# Tuning a minibinder against Burkholderia mallei FlhD

The target was FlhD, a transcriptional regulator of flagellar genes from Burkholderia mallei. Its site consisted mainly of two helical stretches, largely hydrophobic and bordered by arginines.

Target sequence: MSATSEMLAEINEVNLSYLLLAQRLLREDKAMGMFRMGISEELADVLVNLTLAQTVKLAASNQMLCRFRFDDHALLSSLADKGRSSAVSHAHSAILMAGQPVESLR

Starting 90-residue minibinder: SEEKKTAKKLKKKIKKAKNAGELEDAMKEMQQFLLDNVDDEKAYKEYVELWLEGVEDVIKDMEKSGSDDKKFGNLALYYKNLAEVILEIL

This is the structural model for those sequences.
């Protein structure tokens, strides 16, 4: 198996785990699942209704389905701030991450 | 303290929001207050609890009035979920 084929298989595994986790979160609590995943209701409705067969097929996309929730290095710099407690630093990060997808909420 | 008084004022502003725009304005002020001013973990938790109380009051008021303002309801639930995630961290 080539190095490229091995990396594509790893992408597939991550995608599958991601989709299965998303379904579990959304089925347990749709609103909190949407918040944790950073996704719209329209996408959540699609994801929660995927069958296992559809999920496996989608996971084999050879591209990462998940994306970084944050867009720039400023968030990484705030995480590196040694002058704050770990918990407060994580709370700041949660606020900053939530601010980025607000325009997409319906 | 002045910090605690500010947090209580911001909770009041959240609670009094009557539409998505007012809620967004109040929430931006609360978030900015936390980001700029609050470094103590216990204080941070206390102020996020005030935020959660304010948003829960908004949701209760909408449920009692039978409001069908979907944008306002979705925004209130979004900020409720954010407060809950922050409290899990702290």
């Amino acid at each position: 198996m080539s190095a490229t084929s091995e990396m594509l298989a790893e992408i597939n595994e991550v995608n599958l785990s991601y989709l299965l986790l998303a379904q579990r979160l959304l089925r347990e609590d749709k609103a909190m699942g949407m918040f944790r995943m950073g996704i719209s209701e329209e996408l959540a409705d699609v994801l929660v209704n995927l069958t296992l067969a559809q999920t496996v097929k989608l996971a084999a996309s050879n591209q990462m389905l998940c994306r970084f929730r944050f867009d720039d290095h400023a968030l990484l710099s705030s995480l590196a701030d040694k002058g704050r407690s770990s918990a407060v630093s994580h709370a700041h990060s949660a606020i900053l991450m939530a601010g980025q997808p607000v325009e997409s909420l319906r | 303290s002045e910090e605690k008084k500010t947090a209580k004022k911001l909770k009041k502003k959240i609670k009094k929001a009557k539409n998505a725009g007012e809620l967004e304005d109040a929430m931006k002020e609360m978030q900015q207050f936390l980001l700029d001013n609050v470094d103590d973990e216990k204080a941070y938790k206390e102020y996020v609890e005030l935020w959660l109380e304010g948003v829960e009051d908004v949701i209760k008021d909408m449920e009692k009035s039978g409001s069908d303002d979907k944008k306002f309801g979705n925004l209130a639930l979004y900020y409720k979920n954010l407060a809950e995630v922050i409290l899990e961290i702290l």

All structures and effects on binding here came from a prediction model, so they are presumably sensible guesses, but none was measured.

At the start, the binder's fourth helix lay against target Met32, Phe35 and the stretch from Ala87 to Ala98. Its second and third helices covered target Val88, His92 and Ile95. Each step mutated the parent sequence, meaning the best binder design so far, and was compared with it.

## 1. Tyr78→Lys/Leu82→Gln

Tyr78→Lys/Leu82→Gln, both in helix 4, left the ranking about level and was not kept. Tyr78 had rested against target Phe35 and Ala98 and hydrogen-bonded to the Ala98 backbone, whereas lysine only grazed them. Gln82 retained leucine's contacts with those two residues but lost target Ala94. New packing of binder Trp51 on target Ile95, and binder Ile86 on target Ala91, may have compensated.

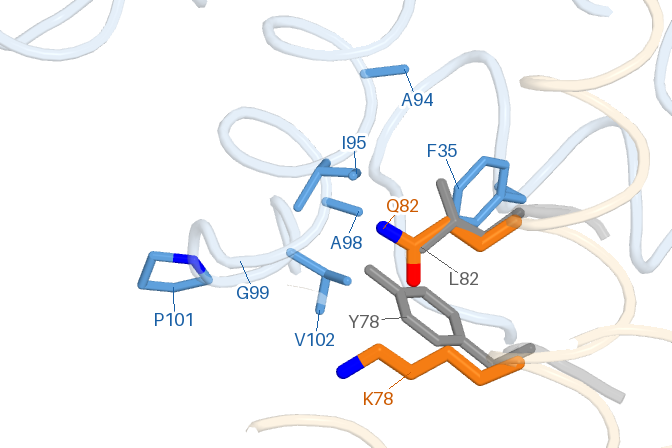
Tyr78→Lys/Leu82→Gln, with old side chains gray, new ones orange and target residues, including Phe35, Ala94 and Ala98, blue. Each close-up shows one of several predicted models, with close polar atoms joined by dashes; the description keeps to bonds found in a majority of the models.

## 2. Glu84→Asp

Glu84→Asp in helix 4 made little difference to predicted binding, so the parent sequence stayed. Glutamate had leaned on target Met32, which the shorter aspartate hardly reached, suggesting that this contact contributed little.

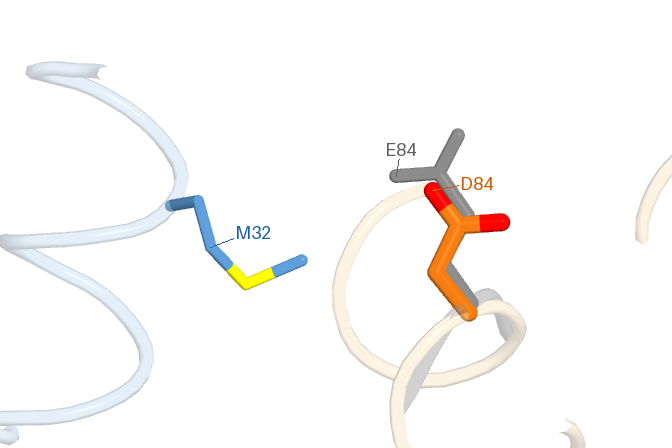
Glu84→Asp beside target Met32.

## 3. Leu82→Gln

On its own, Leu82→Gln probably ranked worse and was dropped. Leucine had sat among target Phe35, Ala94 and Ala98, and the mutant could not be placed reliably. A polar amide is costly to bury among such residues, although step 1 suggested that the cost depended on its neighbors.

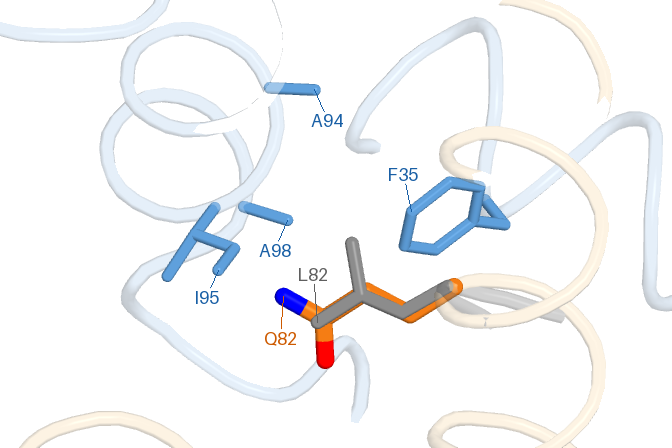
Leu82→Gln among target Phe35, Ala94, Ile95 and Ala98.

## 4. Tyr44→Leu/Leu82→Tyr/Glu88→Asp

Tyr44→Leu/Leu82→Tyr/Glu88→Asp gave a poorer predicted binder and was discarded. No dependable pose emerged. The mutations removed the helix 3 side chain that hydrogen-bonded to target His92, put a bulky ring beside target Phe35, and shortened the acid paired with target Arg36. Any of these could have been responsible.

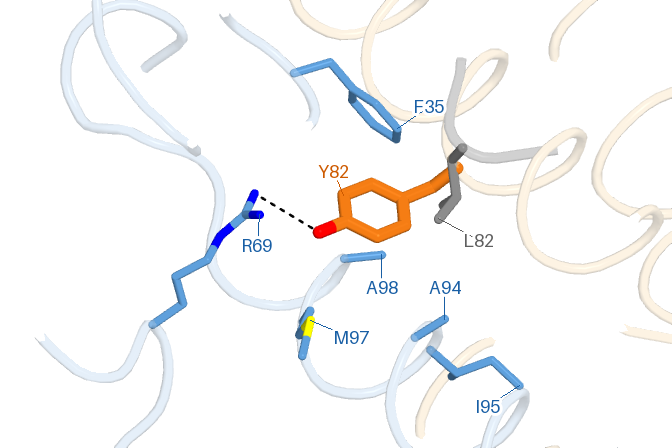
Leu82→Tyr with target Phe35, Ala94, Ile95 and Ala98.

## 5. Gln31→Glu/Val38→Tyr/Asp39→Ile

Gln31→Glu/Val38→Tyr/Asp39→Ile ranked slightly better and became the parent sequence. In helix 2, Glu31 touched target Ile95 as glutamine had. In the following loop, Val38 had only brushed target Val88 and His92, while the larger tyrosine lay against target Gly83 and Arg84. Ile39 gave up aspartate's salt bridge to target Arg84 and made little contact. Binder Leu34 also gained a backbone hydrogen bond to target His92. The gains may have just outweighed the lost salt bridge, but no single mutation could be credited.

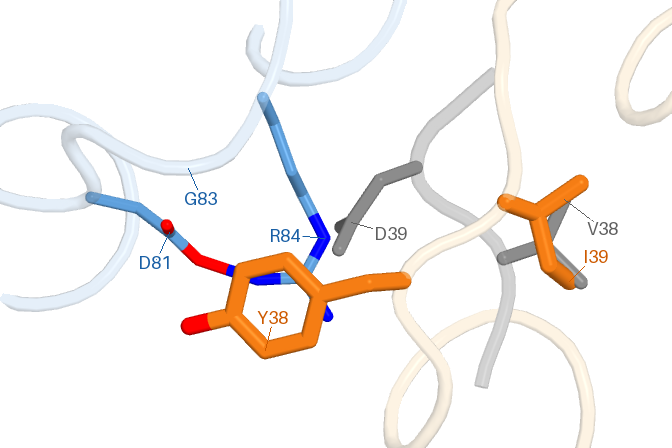
Val38→Tyr/Asp39→Ile near target Asp81, Gly83 and Arg84, with the old binder laid onto the new pose.

## 6. Leu35→Met

Leu35→Met in helix 2 was predicted to diminish binding and was not adopted. Leu35 had contacted target His92 and Ile95, with a backbone hydrogen bond to target Arg84. The longer methionine also reached target Leu96, but that bond disappeared. Target Arg106 gained a salt bridge with binder Glu24 while coming close to the like-charged binder Lys28. The extra packing apparently did not pay for these rearrangements.

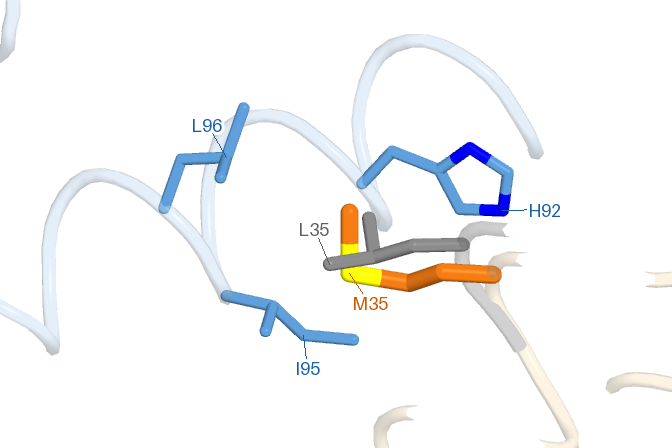
Leu35→Met against target His92, Ile95 and Leu96.

## 7. Glu31→Asn/Leu35→Met

Glu31→Asn/Leu35→Met ranked worse, leaving the parent sequence in place. Asn31 still touched target Ile95, while Met35 again extended to target Leu96 and lacked the backbone bond to target Arg84. A new salt bridge from binder Lys70 to target Glu41 did not rescue the design. Given step 6, methionine was the likelier cause.

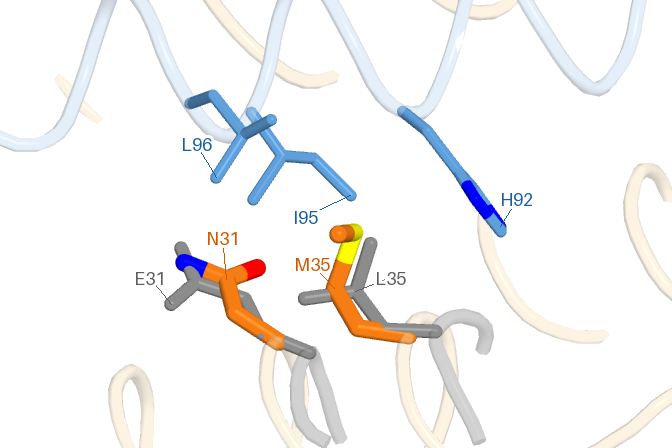
Glu31→Asn/Leu35→Met with target His92, Ile95 and Leu96.

## 8. Asn81→Val/Val85→Tyr

With Asn81→Val/Val85→Tyr, the design was predicted to bind far worse and was set aside. Both original helix 4 residues had nestled against target Met32 and Phe35, and Asn81 had hydrogen-bonded to the backbone of target Ala31. Valine's side chain cannot make that bond, and tyrosine may have been too large for position 85. The mutant's placement was too uncertain to separate these explanations.

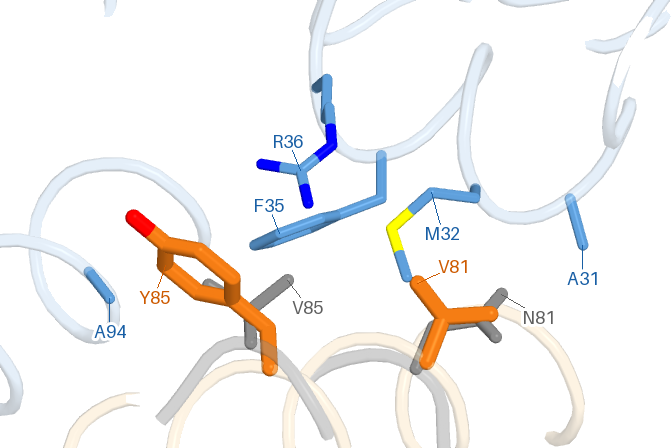
Asn81→Val/Val85→Tyr facing target Ala31, Met32, Phe35 and Arg36.

## 9. Glu31→Asn/Leu35→Met/Ile39→Asp

Glu31→Asn/Leu35→Met/Ile39→Asp produced a far poorer predicted binder, which was rejected. This repeated step 7 with the original loop aspartate restored, and no trustworthy pose resulted. Ile39 had only skimmed target Val88, so its contacts did not explain the size of the drop.

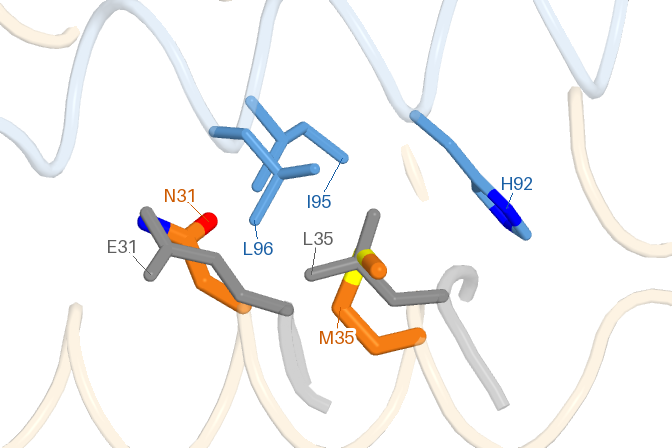
Glu31→Asn/Leu35→Met near target His92, Ile95 and Leu96.

## 10. Tyr38→His

The loop mutation Tyr38→His ranked about the same, and tyrosine stayed. Histidine lost the packing on target Gly83 and Arg84 and found no lasting partner. Either that packing mattered little, or new contacts, such as binder Glu41 on target Val88, made up for it.

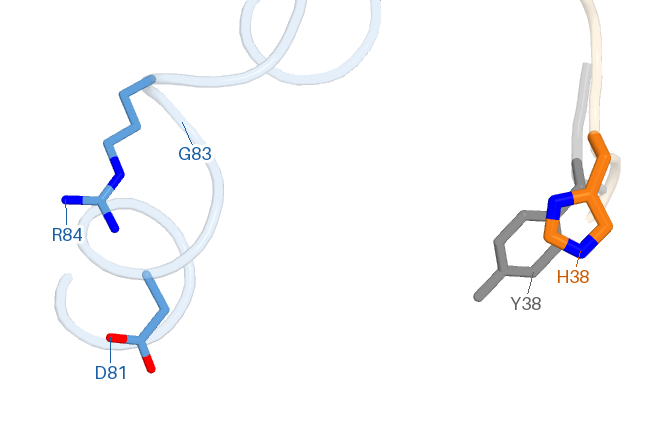
Tyr38→His beside target Asp81, Gly83 and Arg84.

## 11. Tyr44→Glu/Leu90→Val

Tyr44→Glu/Leu90→Val left predicted binding essentially unchanged and was not carried forward. In a shifted pose, Glu44 still touched target Val88 and Ala91, and hydrogen-bonded to the Ala91 backbone instead of target His92. At the binder's C-terminus, Val90 met target His90, whereas leucine had met target Ala87. This edge of the interface seemed able to trade one set of contacts for another.

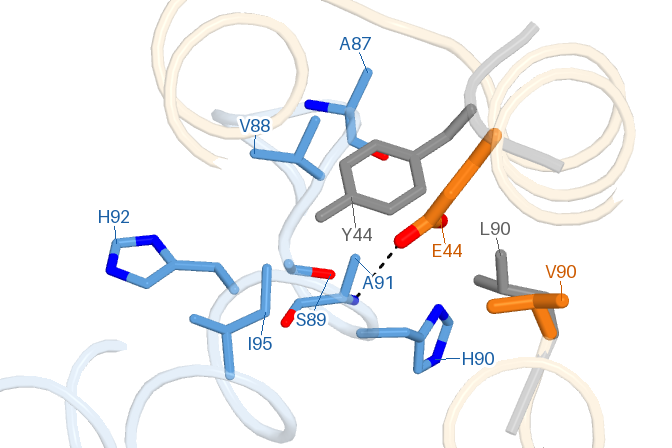
Tyr44→Glu/Leu90→Val along target Ala87, Val88, His90, Ala91 and His92.

## 12. Tyr38→Val/Asn81→Ala/Leu82→Gln

Tyr38→Val/Asn81→Ala/Leu82→Gln was predicted to bind worse and was dropped. No clear binding arrangement was found. Besides shrinking the loop residue next to target Arg84, the mutations removed the amide bonded to target Ala31 and put a polar group beside target Phe35, plausibly unsettling helix 4.

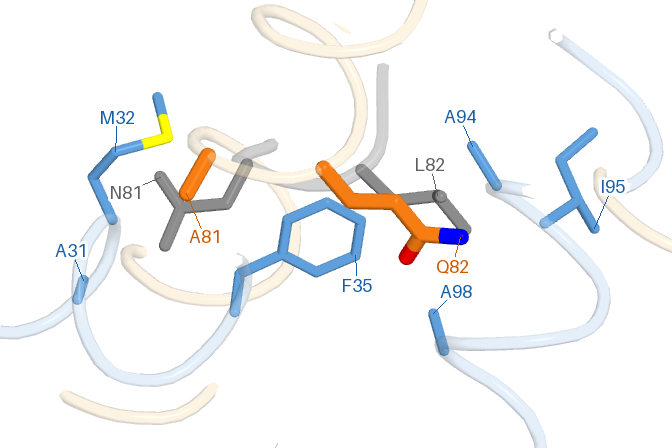
Asn81→Ala/Leu82→Gln with target Ala31, Met32, Phe35 and Ala98.

## 13. Glu3→Leu/Tyr38→Val/Asn81→Ala

Glu3→Leu/Tyr38→Val/Asn81→Ala ranked far worse, so the parent sequence stood. The pose was again unreliable. Glu3, in helix 1, had made no stable target contact, and position 38 had tolerated histidine. That made the loss of Asn81, with its hydrogen bond and packing, the leading suspect, although it was never mutated alone.

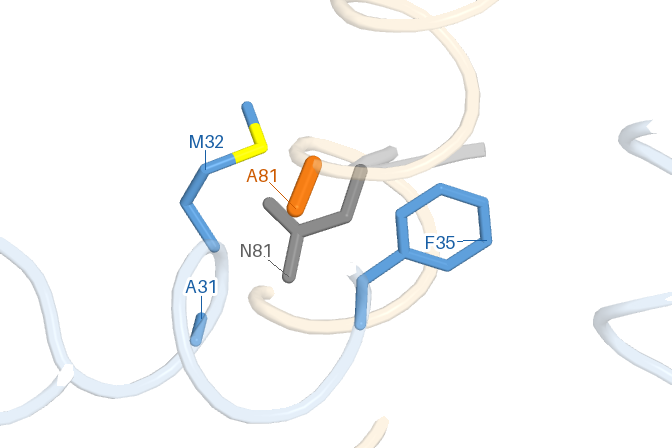
Asn81→Ala opposite target Ala31, Met32 and Phe35.

## 14. Lys70→Glu/Tyr78→Lys

Lys70→Glu/Tyr78→Lys, both in helix 4, was predicted to boost binding and became the parent sequence. Position 70 had no persistent target partner before or after. Unlike in step 1, Lys78 preserved tyrosine's packing on target Phe35 and Ala98 and its bond to the Ala98 backbone. Lysine can do both because it has a long hydrocarbon stem and a hydrogen-donating tip.

Elsewhere, binder Tyr38 and Glu41 gained contact with target Val88, while target Ile95 exchanged binder Leu35 for Leu82. This resettling may have helped, but the two mutations' contributions could not be separated.

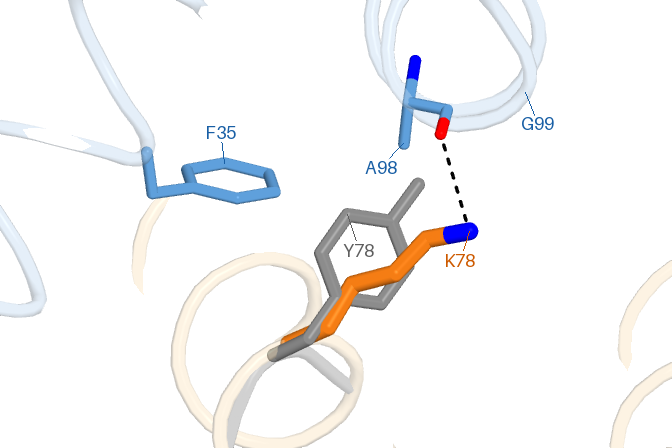
Tyr78→Lys beside target Phe35, Ala98 and Gly99.

## 15. Leu35→Met

Applied to this parent sequence, Leu35→Met ranked better and was kept. Leucine and methionine both rested on target His92 alone, so the contacts did not explain the gain. In contrast to steps 6 and 7, position 35 had no backbone bond to target Arg84 to lose, which may be why the earlier penalty did not recur.

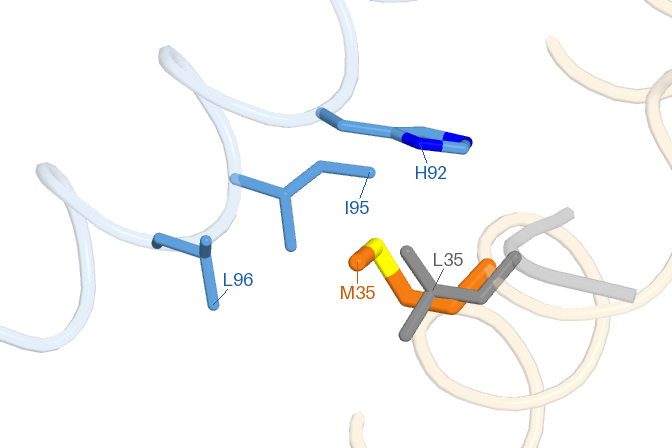
Leu35→Met with target His92, Ile95 and Leu96.

## 16. Glu31→Phe/Tyr38→Asn/Glu41→His

Glu31→Phe/Tyr38→Asn/Glu41→His made a far poorer predicted binder and was discarded. Phe31 stayed on target Ile95. Asn38 replaced tyrosine's broad packing on target Arg84, Val88 and His92 with a hydrogen bond to Arg84. In helix 3, His41 lost glutamate's hydrogen bond to target Ser85 and scarcely reached target Val88. Binder Asn81 also lost its bond to target Ala31, so the damage may have spread across the interface.

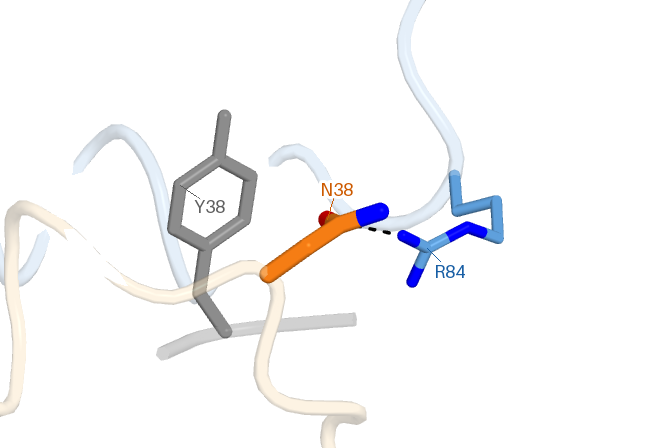
Tyr38→Asn beside target Arg84, with the old binder laid onto the new pose.

## The resulting design

The best design came from step 15 and ranked far better than the start, with moderate confidence in its predicted interface. It carried Gln31→Glu/Leu35→Met/Val38→Tyr/Asp39→Ile/Lys70→Glu/Tyr78→Lys.

Final sequence: SEEKKTAKKLKKKIKKAKNAGELEDAMKEMEQFLMDNYIDEKAYKEYVELWLEGVEDVIKDMEKSGSDDEKFGNLALKYKNLAEVILEIL

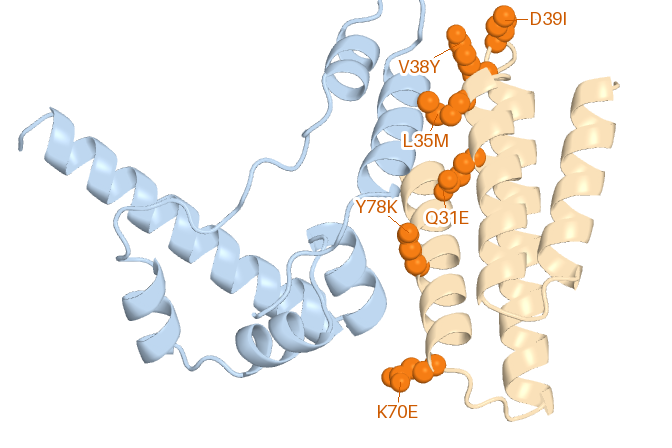
The whole final complex, with the target pale blue, the binder pale orange and side chains that differ from the start as orange spheres.

## What FlhD wants from a binder

The predictions favored a helix 4 with aliphatic residues at 82, 85, 86 and 89, covering target Met32, Phe35 and the stretch from Ala87 to Ala98. Alongside them, binder Asn81 and Lys78 combined packing with hydrogen bonds to the target backbone, and binder Glu88 paired with target Arg36.

Around target Ser85, Val88 and His92, the favored design had a hydrophobic residue at binder position 35, an aromatic at 38, and hydrogen-bonding side chains at 41 and 44. Whether leucine or methionine ranked better at 35 depended on the rest of the sequence, so a rejected mutation can merit another try.

The predictions argued against removing the amide at 81, putting tyrosine at 82 or 85, probably making 82 polar, and giving up the contacts at 38 and 41 together. Most of those warnings came from combined mutations, so they apply less firmly to any single position.